# Substitutions in a nanobody against hydroxymyristoyl-ACP dehydratase

The target was an Actinomycetes hydroxymyristoyl-ACP dehydratase, or possibly one domain of it. Its site lay mostly on β-strands, where arginines mingled with small hydrophobic residues and exposed rings.

Target sequence: MIIDRIVDVESGEYAVALVNVPNTLAVFDTHFPRFPVLPGVLLLDGMGAVARLVARQPLRRQQSIHGARFRHYVRPGDQIRITVHATEVAADAFACRAVAEVTGRKVATVRRLRFELEELR

Starting nanobody (VHH): QVQLVESGGGLVQAGGSLRLSCAASGRTSSDSEMGWFRQAPGKEREFVAVVDVGDGNLDYAHSVKGRFTISRDNAKNTVYLQMNSLKPEDTAVYYCAVLEFGVKPPAKDYWGQGTQVTVSS

Predicted structure:
């Protein structure tokens, strides 16, 4: 998922971003033809993208996801507001909490999204 | 402004049961999860169980499913953890927590001081 607008960033603390769900995403042809909905994995990828705005150091691509809840469908044409708060900042790891909203309604929450830090060379 | 007081910890033999209580003073947002985490010596603090304050949805760590039950008394703003079939591996300090998923950054976490649970073989 591509971030369409960065609303606010406080490095090491939090970030807020907007992600539009275009009607033209190819995934909607197969997920699902009569009832297009955004796959949860794409929403989690979007949360990871916002988490990278918060981290003070580069994060490895792999993320560990704990306590993910998908409360409501996300549909073509929705605008998702993703808020990420840093919860653990360590020498070798970064963890955060994420919330996704559409029109002020929570559509997904993740209790812990964890990354290892990229090694600098 | 939430204060958390845990009780009910102690020493119990393997296979036994224990019931933890956590009373919250102050207001807990409907945008919160309330529940339990634990930390064994030399390990990171790990998730045990939570209840969503707004909708009552429950979530458990895989290691405690079927043995532990979380419940909430909304009138008393209190959560309980019923721990059955206890194992030595459950030995830890158990922390009550309120985790906020609110849209107002930064998200706030509230933690109790912890109660020791020791399971002897």
């Amino acid at each position: 998922m591509i971030i369409d607008r960065i609303v606010d960033v406080e490095s090491g603390e939090y970030a807020v971003a907007l992600v539009n769900v275009p009607n033209t995403l190819a995934v909607f042809d197969t997920h699902f033809p009569r009832f297009p909905v955004l796959p949860g994995v794409l929403l989690l990828d979007g949360m990871g993208a916002v988490a990278r705005l918060v981290a003070r150091q580069p994060l490895r691509r792999q993320q560990s996801i704990h306590g993910a809840r998908f409360r409501h469908y996300v549909r073509p044409g929705d605008q998702i507001r993703i808020t990420v708060h840093a919860t653990e900042v360590a020498a070798d790891a970064f963890a955060c909490r994420a919330v996704a909203e559409v029109t002020g309604r929570k559509v997904a929450t993740v209790r812990r999204l964890r990354f290892e830090l990229e090694e600098l060379r | 402004q939430v204060q958390l007081v845990e009780s009910g910890g102690g020493l119990v033999q393997a296979g036994g049961s224990l019931r933890l209580s956590c009373a919250a003073s102050g207001r807990t947002s409907s945008d919160s999860e309330m529940g339990w985490f634990r930390q064994a010596p030399g390990k990171e603090r790990e998730f045990v169980a939570v209840v969503d304050v707004g909708d009552g949805n429950l979530d458990y760590a895989h290691s405690v499913k079927g043995r532990f039950t979380i419940s909430r008394d909304n009138a008393k703003n209190t959560v309980y953890l019923q721990m059955n079939s206890l194992k030595p591996e459950d030995t830890a300090v158990y922390y009550c927590a309120v985790l906020e998923f609110g849209v107002k950054p930064p998200a706030k976490d509230y933690w109790g001081q912890g109660t020791q649970v020791t399971v002897s073989s």

Numbering is sequential along each chain and follows no antibody scheme. All structures and outcomes were computed, and none was confirmed by experiment.

The starting binder relied heavily on acidic residues. D31 paired with target K106, E33 and D59 with target R111, D52 and D55 with target R69 and R71, and D109 with target R97. In CDR3, L99 rested against target R111, F101 lay across target R97, V99, T109 and R111, and A107 met target H85.

## 1. P105V

Of the starting design and the P105V variant, the better predicted binder was the variant. The CDR3 proline had no consistent target contact, whereas valine rested against target Y14 and H85, and binder V103 gained contact with target V99. A branched hydrophobic side chain probably suited those rings. This design became the current lead.

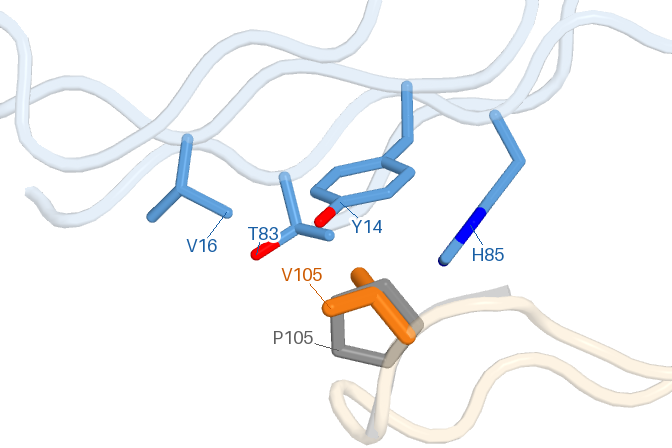
P105V beside target Y14, V16, T83 and H85, with the old side chain gray, the new one orange and target residues blue. Only one of the repeated predictions is pictured each time, with dashes for its possible hydrogen bonds; the discussion ignores those that don't recur across predictions.

## 2. F101Y

The F101Y variant's predicted affinity was lower than the current lead's. Tyrosine kept this CDR3 position against target R97, V99 and T109 but lost R111. Binder D52 and D55 lost their salt bridges to target R69, and D52 replaced D31 as the partner of target K106. The added hydroxyl may have fitted poorly, and F101 stayed.

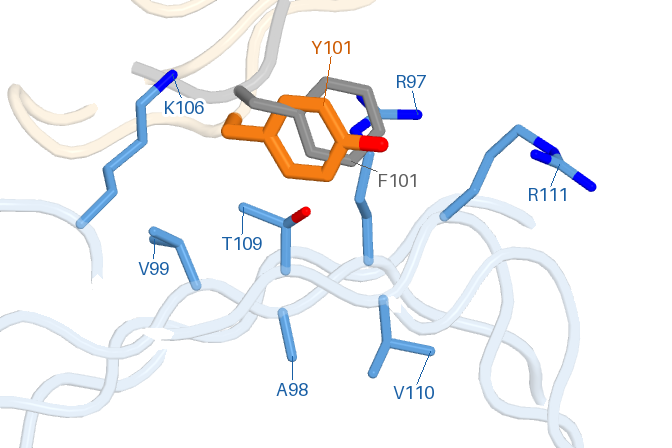
F101Y among target R97, V99, K106, T109 and R111.

## 3. E100K

With E100K introduced, the computed verdict for binding was impairment. Either residue at this CDR3 position made a backbone hydrogen bond to target R97, but binder D55, V103 and V105 lost contact with target R69, V99 and H85, respectively. A positive charge was plausibly unwelcome near so many arginines. E100 was kept.

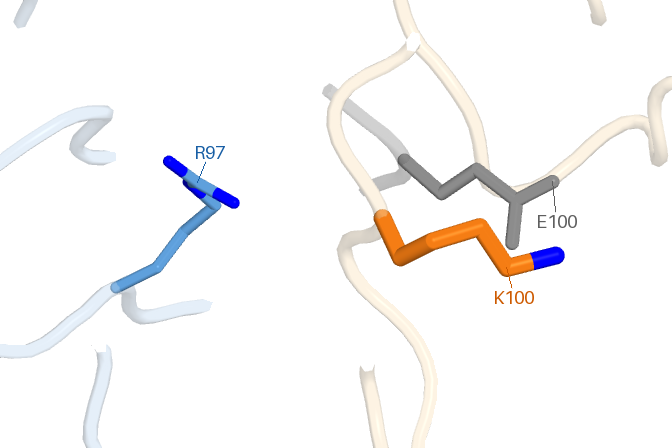
E100K beside target R97.

## 4. L99F

Applied to the current lead, L99F disfavored binding in the prediction. The CDR3 leucine had touched target R111, and the larger ring also reached R97. Binder E33 left target R111 for R69 and R71, binder F37 replaced F47 against R111, and binder D31 lost target K106. The extra bulk seemed to unsettle its neighbors, and L99 stayed.

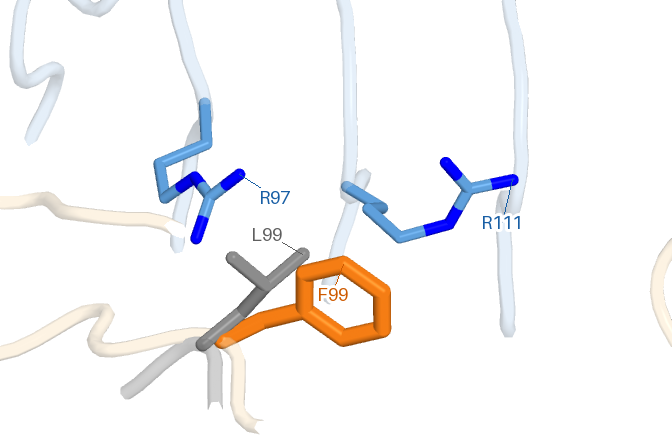
L99F beside target R97 and R111.

## 5. D31W

The short version for D31W: worse predicted binding. In CDR1, tryptophan traded the salt bridge to target K106 for packing against target V99, E101 and K106. Binder E33 switched from target R111 to R71, while binder D52 and D55 lost their bridges to target R69. New links from binder D52 to target K106 and binder N57 to target R69 apparently did not compensate, and the design was dropped.

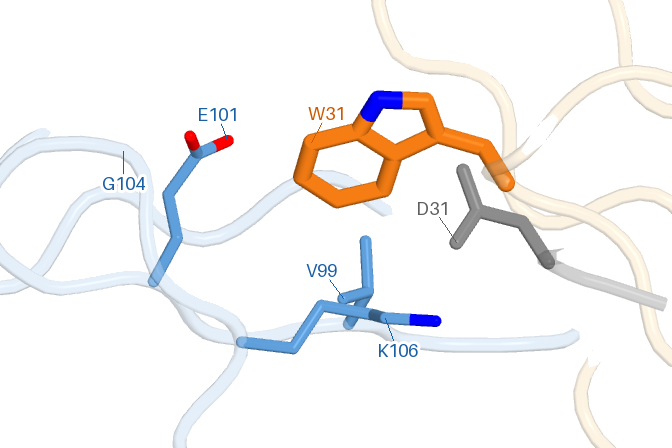
D31W beside target V99, E101, G104 and K106.

## 6. L99V

Between the current lead and the L99V variant, the lead was by far the better predicted binder. The shorter CDR3 side chain touched target R97 instead of R111, and binder A107 lost its backbone hydrogen bond to target H85. Since phenylalanine had also fared worse, leucine's size and shape probably mattered, and it was retained.

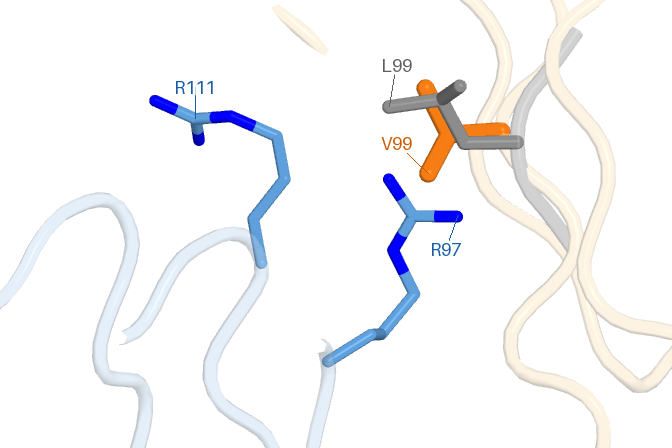
L99V beside target R97 and R111.

## 7. F101L+D109E

Compared with the current lead, F101L+D109E had a far lower modelled affinity. It altered both the CDR3 ring spanning target R97, V99, T109 and R111 and the aspartate paired with target R97. The variant could not be placed reliably on the target, so its contacts were unknown. Neither substitution could be blamed alone, and both were dropped.

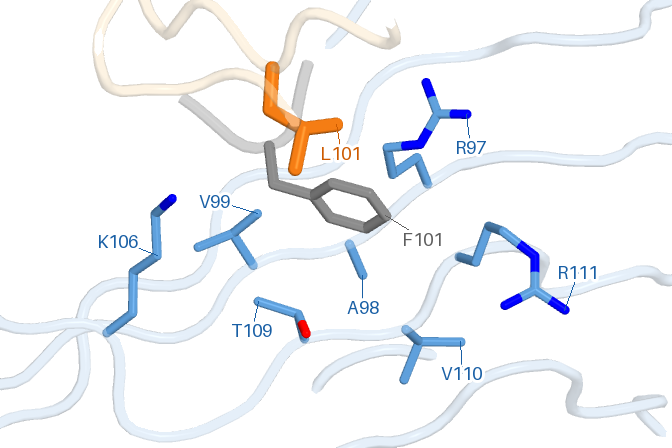
F101L with target R97, V99, K106, T109 and R111.

## 8. E33W+A107S

For E33W+A107S, the predicted verdict was severe impairment. E33 in CDR1 had paired with target R111, while A107 in CDR3 had met target H85 through packing and a backbone hydrogen bond. No dependable binding geometry emerged. Tryptophan's bulk, serine's polarity or both could have been responsible, and neither was carried forward.

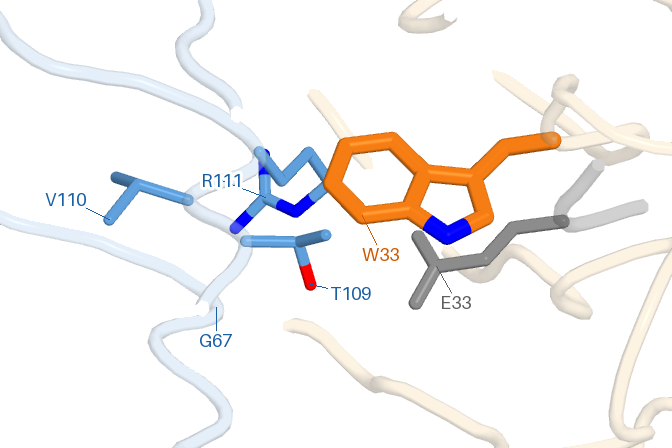
E33W with target G67, T109, V110 and R111.

## 9. D31T

On the current lead, D31T was computed to disfavor binding. Neutral threonine only grazed target K106, the aspartate's salt-bridge partner, and the binder shifted. Binder E33 moved from target R111 to R69 and R71, binder F47 moved from R111 to R69, and binder D52 lost its bridge to R69. Together with D31W, this suggested that the CDR1 charge helped position the binder. D31 stayed.

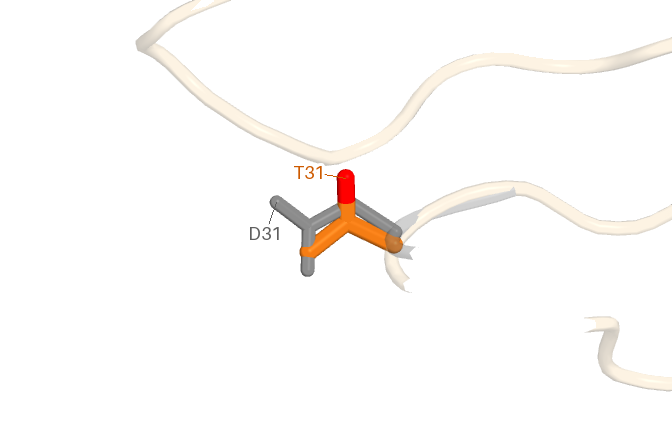
D31T, with the old binder superimposed on the new pose.

## 10. E33S+F101K

In short, E33S+F101K meant much worse expected binding. It removed the CDR1 acid paired with target R111 and put a positive charge where the CDR3 ring had touched target R97 and R111. Repulsion and lost packing were plausible causes, but the modelled complex was too uncertain to show either. The current lead stood.

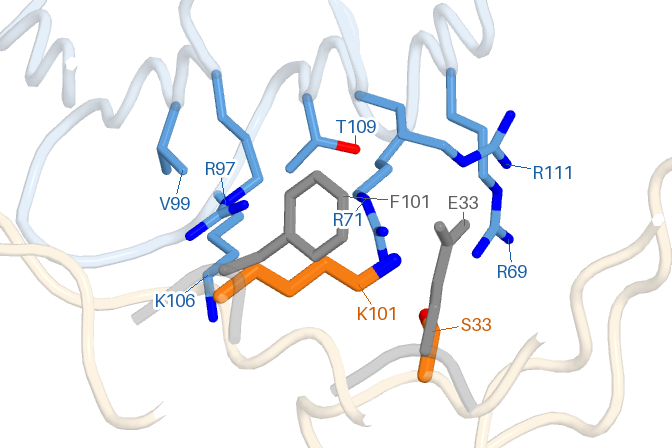
E33S+F101K overlaid on the earlier design's pose, with target R69, R71, R97, V99, K106, T109 and R111.

## 11. D52E

Of the current lead and the D52E variant, the lead was predicted to bind better. The longer CDR2 acid kept its salt bridges to target R69 and R71 and added packing against R69. However, binder D55 and N57 both lost R69, so glutamate may have crowded them out. D52 was kept.

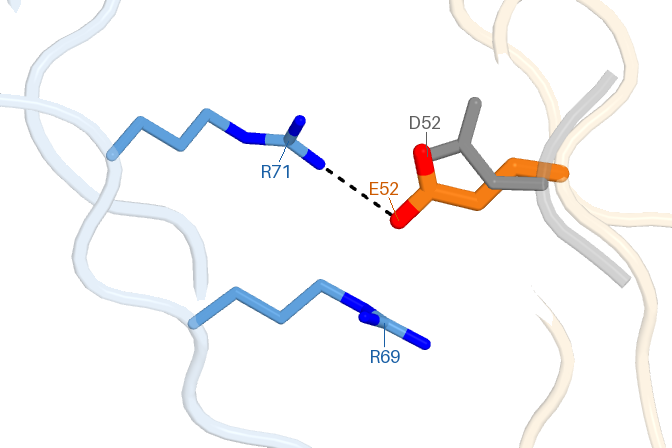
D52E beside target R69 and R71.

## 12. G102T+V103T

The G102T+V103T variant's computed affinity was higher than the current lead's. In CDR3, G102 had only brushed target H85, V99 and K106, whereas T102 made a backbone hydrogen bond to H85. T103 kept valine's packing against target V99 and E101. Replacing glycine may have steadied the loop, although neither substitution was tested alone. The pair went forward in the new lead.

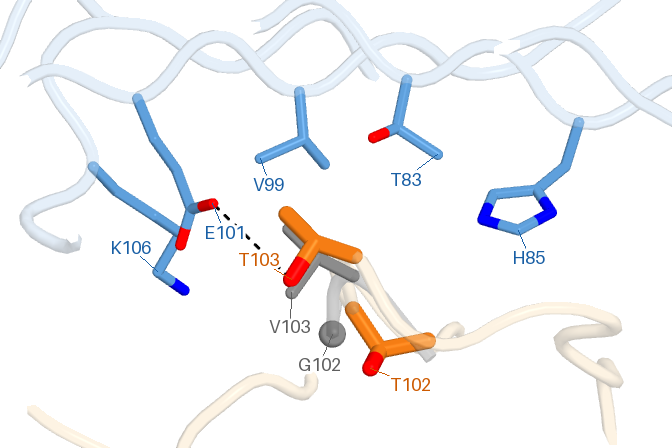
G102T+V103T among target T83, H85, V99, E101 and K106.

## 13. K104H

With K104H in place, the modelled verdict was essentially no change. Lysine and histidine alike made only glancing contact with target H85, suggesting that this CDR3 side chain contributed little. The current lead kept K104.

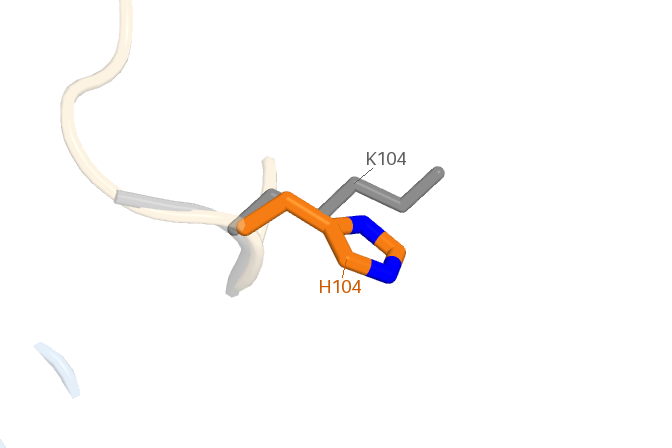
A close-up of binder substitution K104H.

## 14. T103D

Applied to the current lead, T103D was predicted to be roughly binding-neutral. Aspartate at this CDR3 position still touched target E101, but lost target V99 and brought like charges together. The contacts did not explain why this cost so little. T103 stayed.

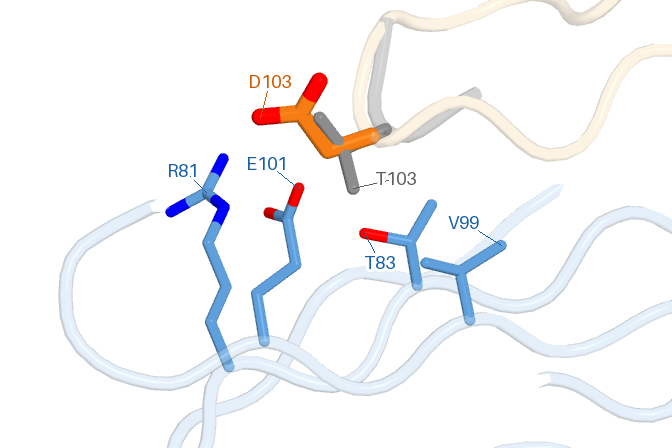
T103D beside target R81, T83, V99 and E101.

## 15. D31W+V50W

The short version for D31W+V50W: far worse predicted binding. Binder D31 had paired with target K106, and V50 in CDR2 had lightly touched target R111. The variant had no trustworthy placement. D31W alone had hurt an earlier lead, and another bulky ring may have added crowding, but its share was unknown. Both were discarded.

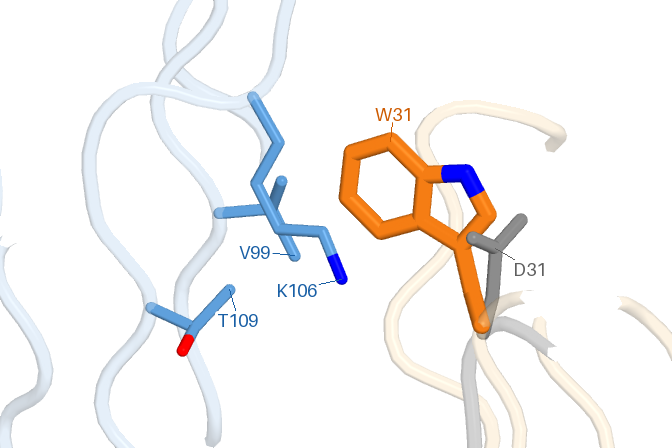
D31W with target V99, K106 and T109.

## 16. E33F

Between the current lead and the E33F variant, the better predicted binder was the variant. This CDR1 position exchanged its salt bridge to target R111 for packing against target R97 and R111, plausibly because an aromatic face suits arginine's flat, charged group. Binder D31 replaced D52 as a partner of target R71, and binder N57 lost target R69. In the framework, E44 reached target A90, and F47 left target R111 and made a backbone hydrogen bond to E88. E33F was carried forward.

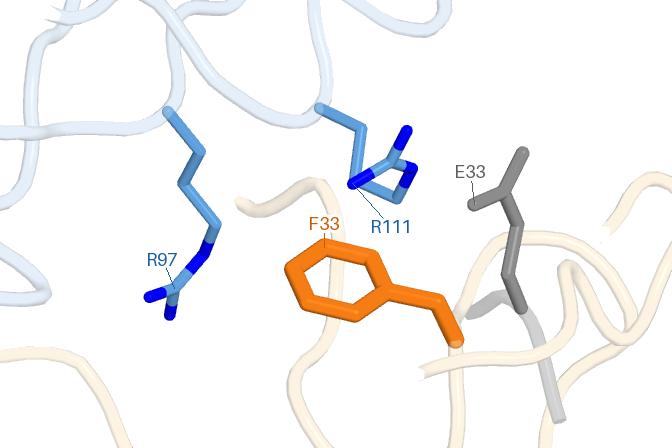
E33F beside target R97 and R111.

## What this target wants from a binder

The best design overall was E33F+G102T+V103T+P105V. It was predicted to bind far better than the start, with a confidently modelled interface.

Final sequence: QVQLVESGGGLVQAGGSLRLSCAASGRTSSDSFMGWFRQAPGKEREFVAVVDVGDGNLDYAHSVKGRFTISRDNAKNTVYLQMNSLKPEDTAVYYCAVLEFTTKVPAKDYWGQGTQVTVSS

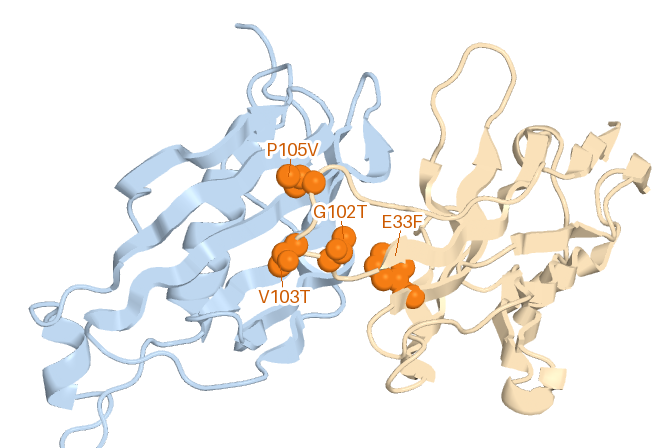
The final complex, with the target pale blue, the binder pale orange and side chains that differ from the start as orange spheres.

The predictions favored a hydrophobic center against target R97, V99, T109 and R111, with phenylalanine at binder positions 33 and 101 and leucine at 99. Around it, the best design kept aspartates: D31 for target R71 and K106, D52 and D55 for target R69, D59 for target R111, and D109 for target R97. Of these, only D31 and D52 were tested singly.

In CDR3, the predictions favored valine at 105, which finally rested against target Y14 and V16, and threonines together at 102 and 103, with the loop's backbone hydrogen-bonded to target H85. Binder positions 103 and 104 tolerated some variation.

The predictions argued against removing the acid at binder position 31, lengthening it at 52, reversing the charge at 100, resizing L99 or adding a hydroxyl to F101. Extra contact at a substituted position was often a poor trade when neighboring salt bridges gave way.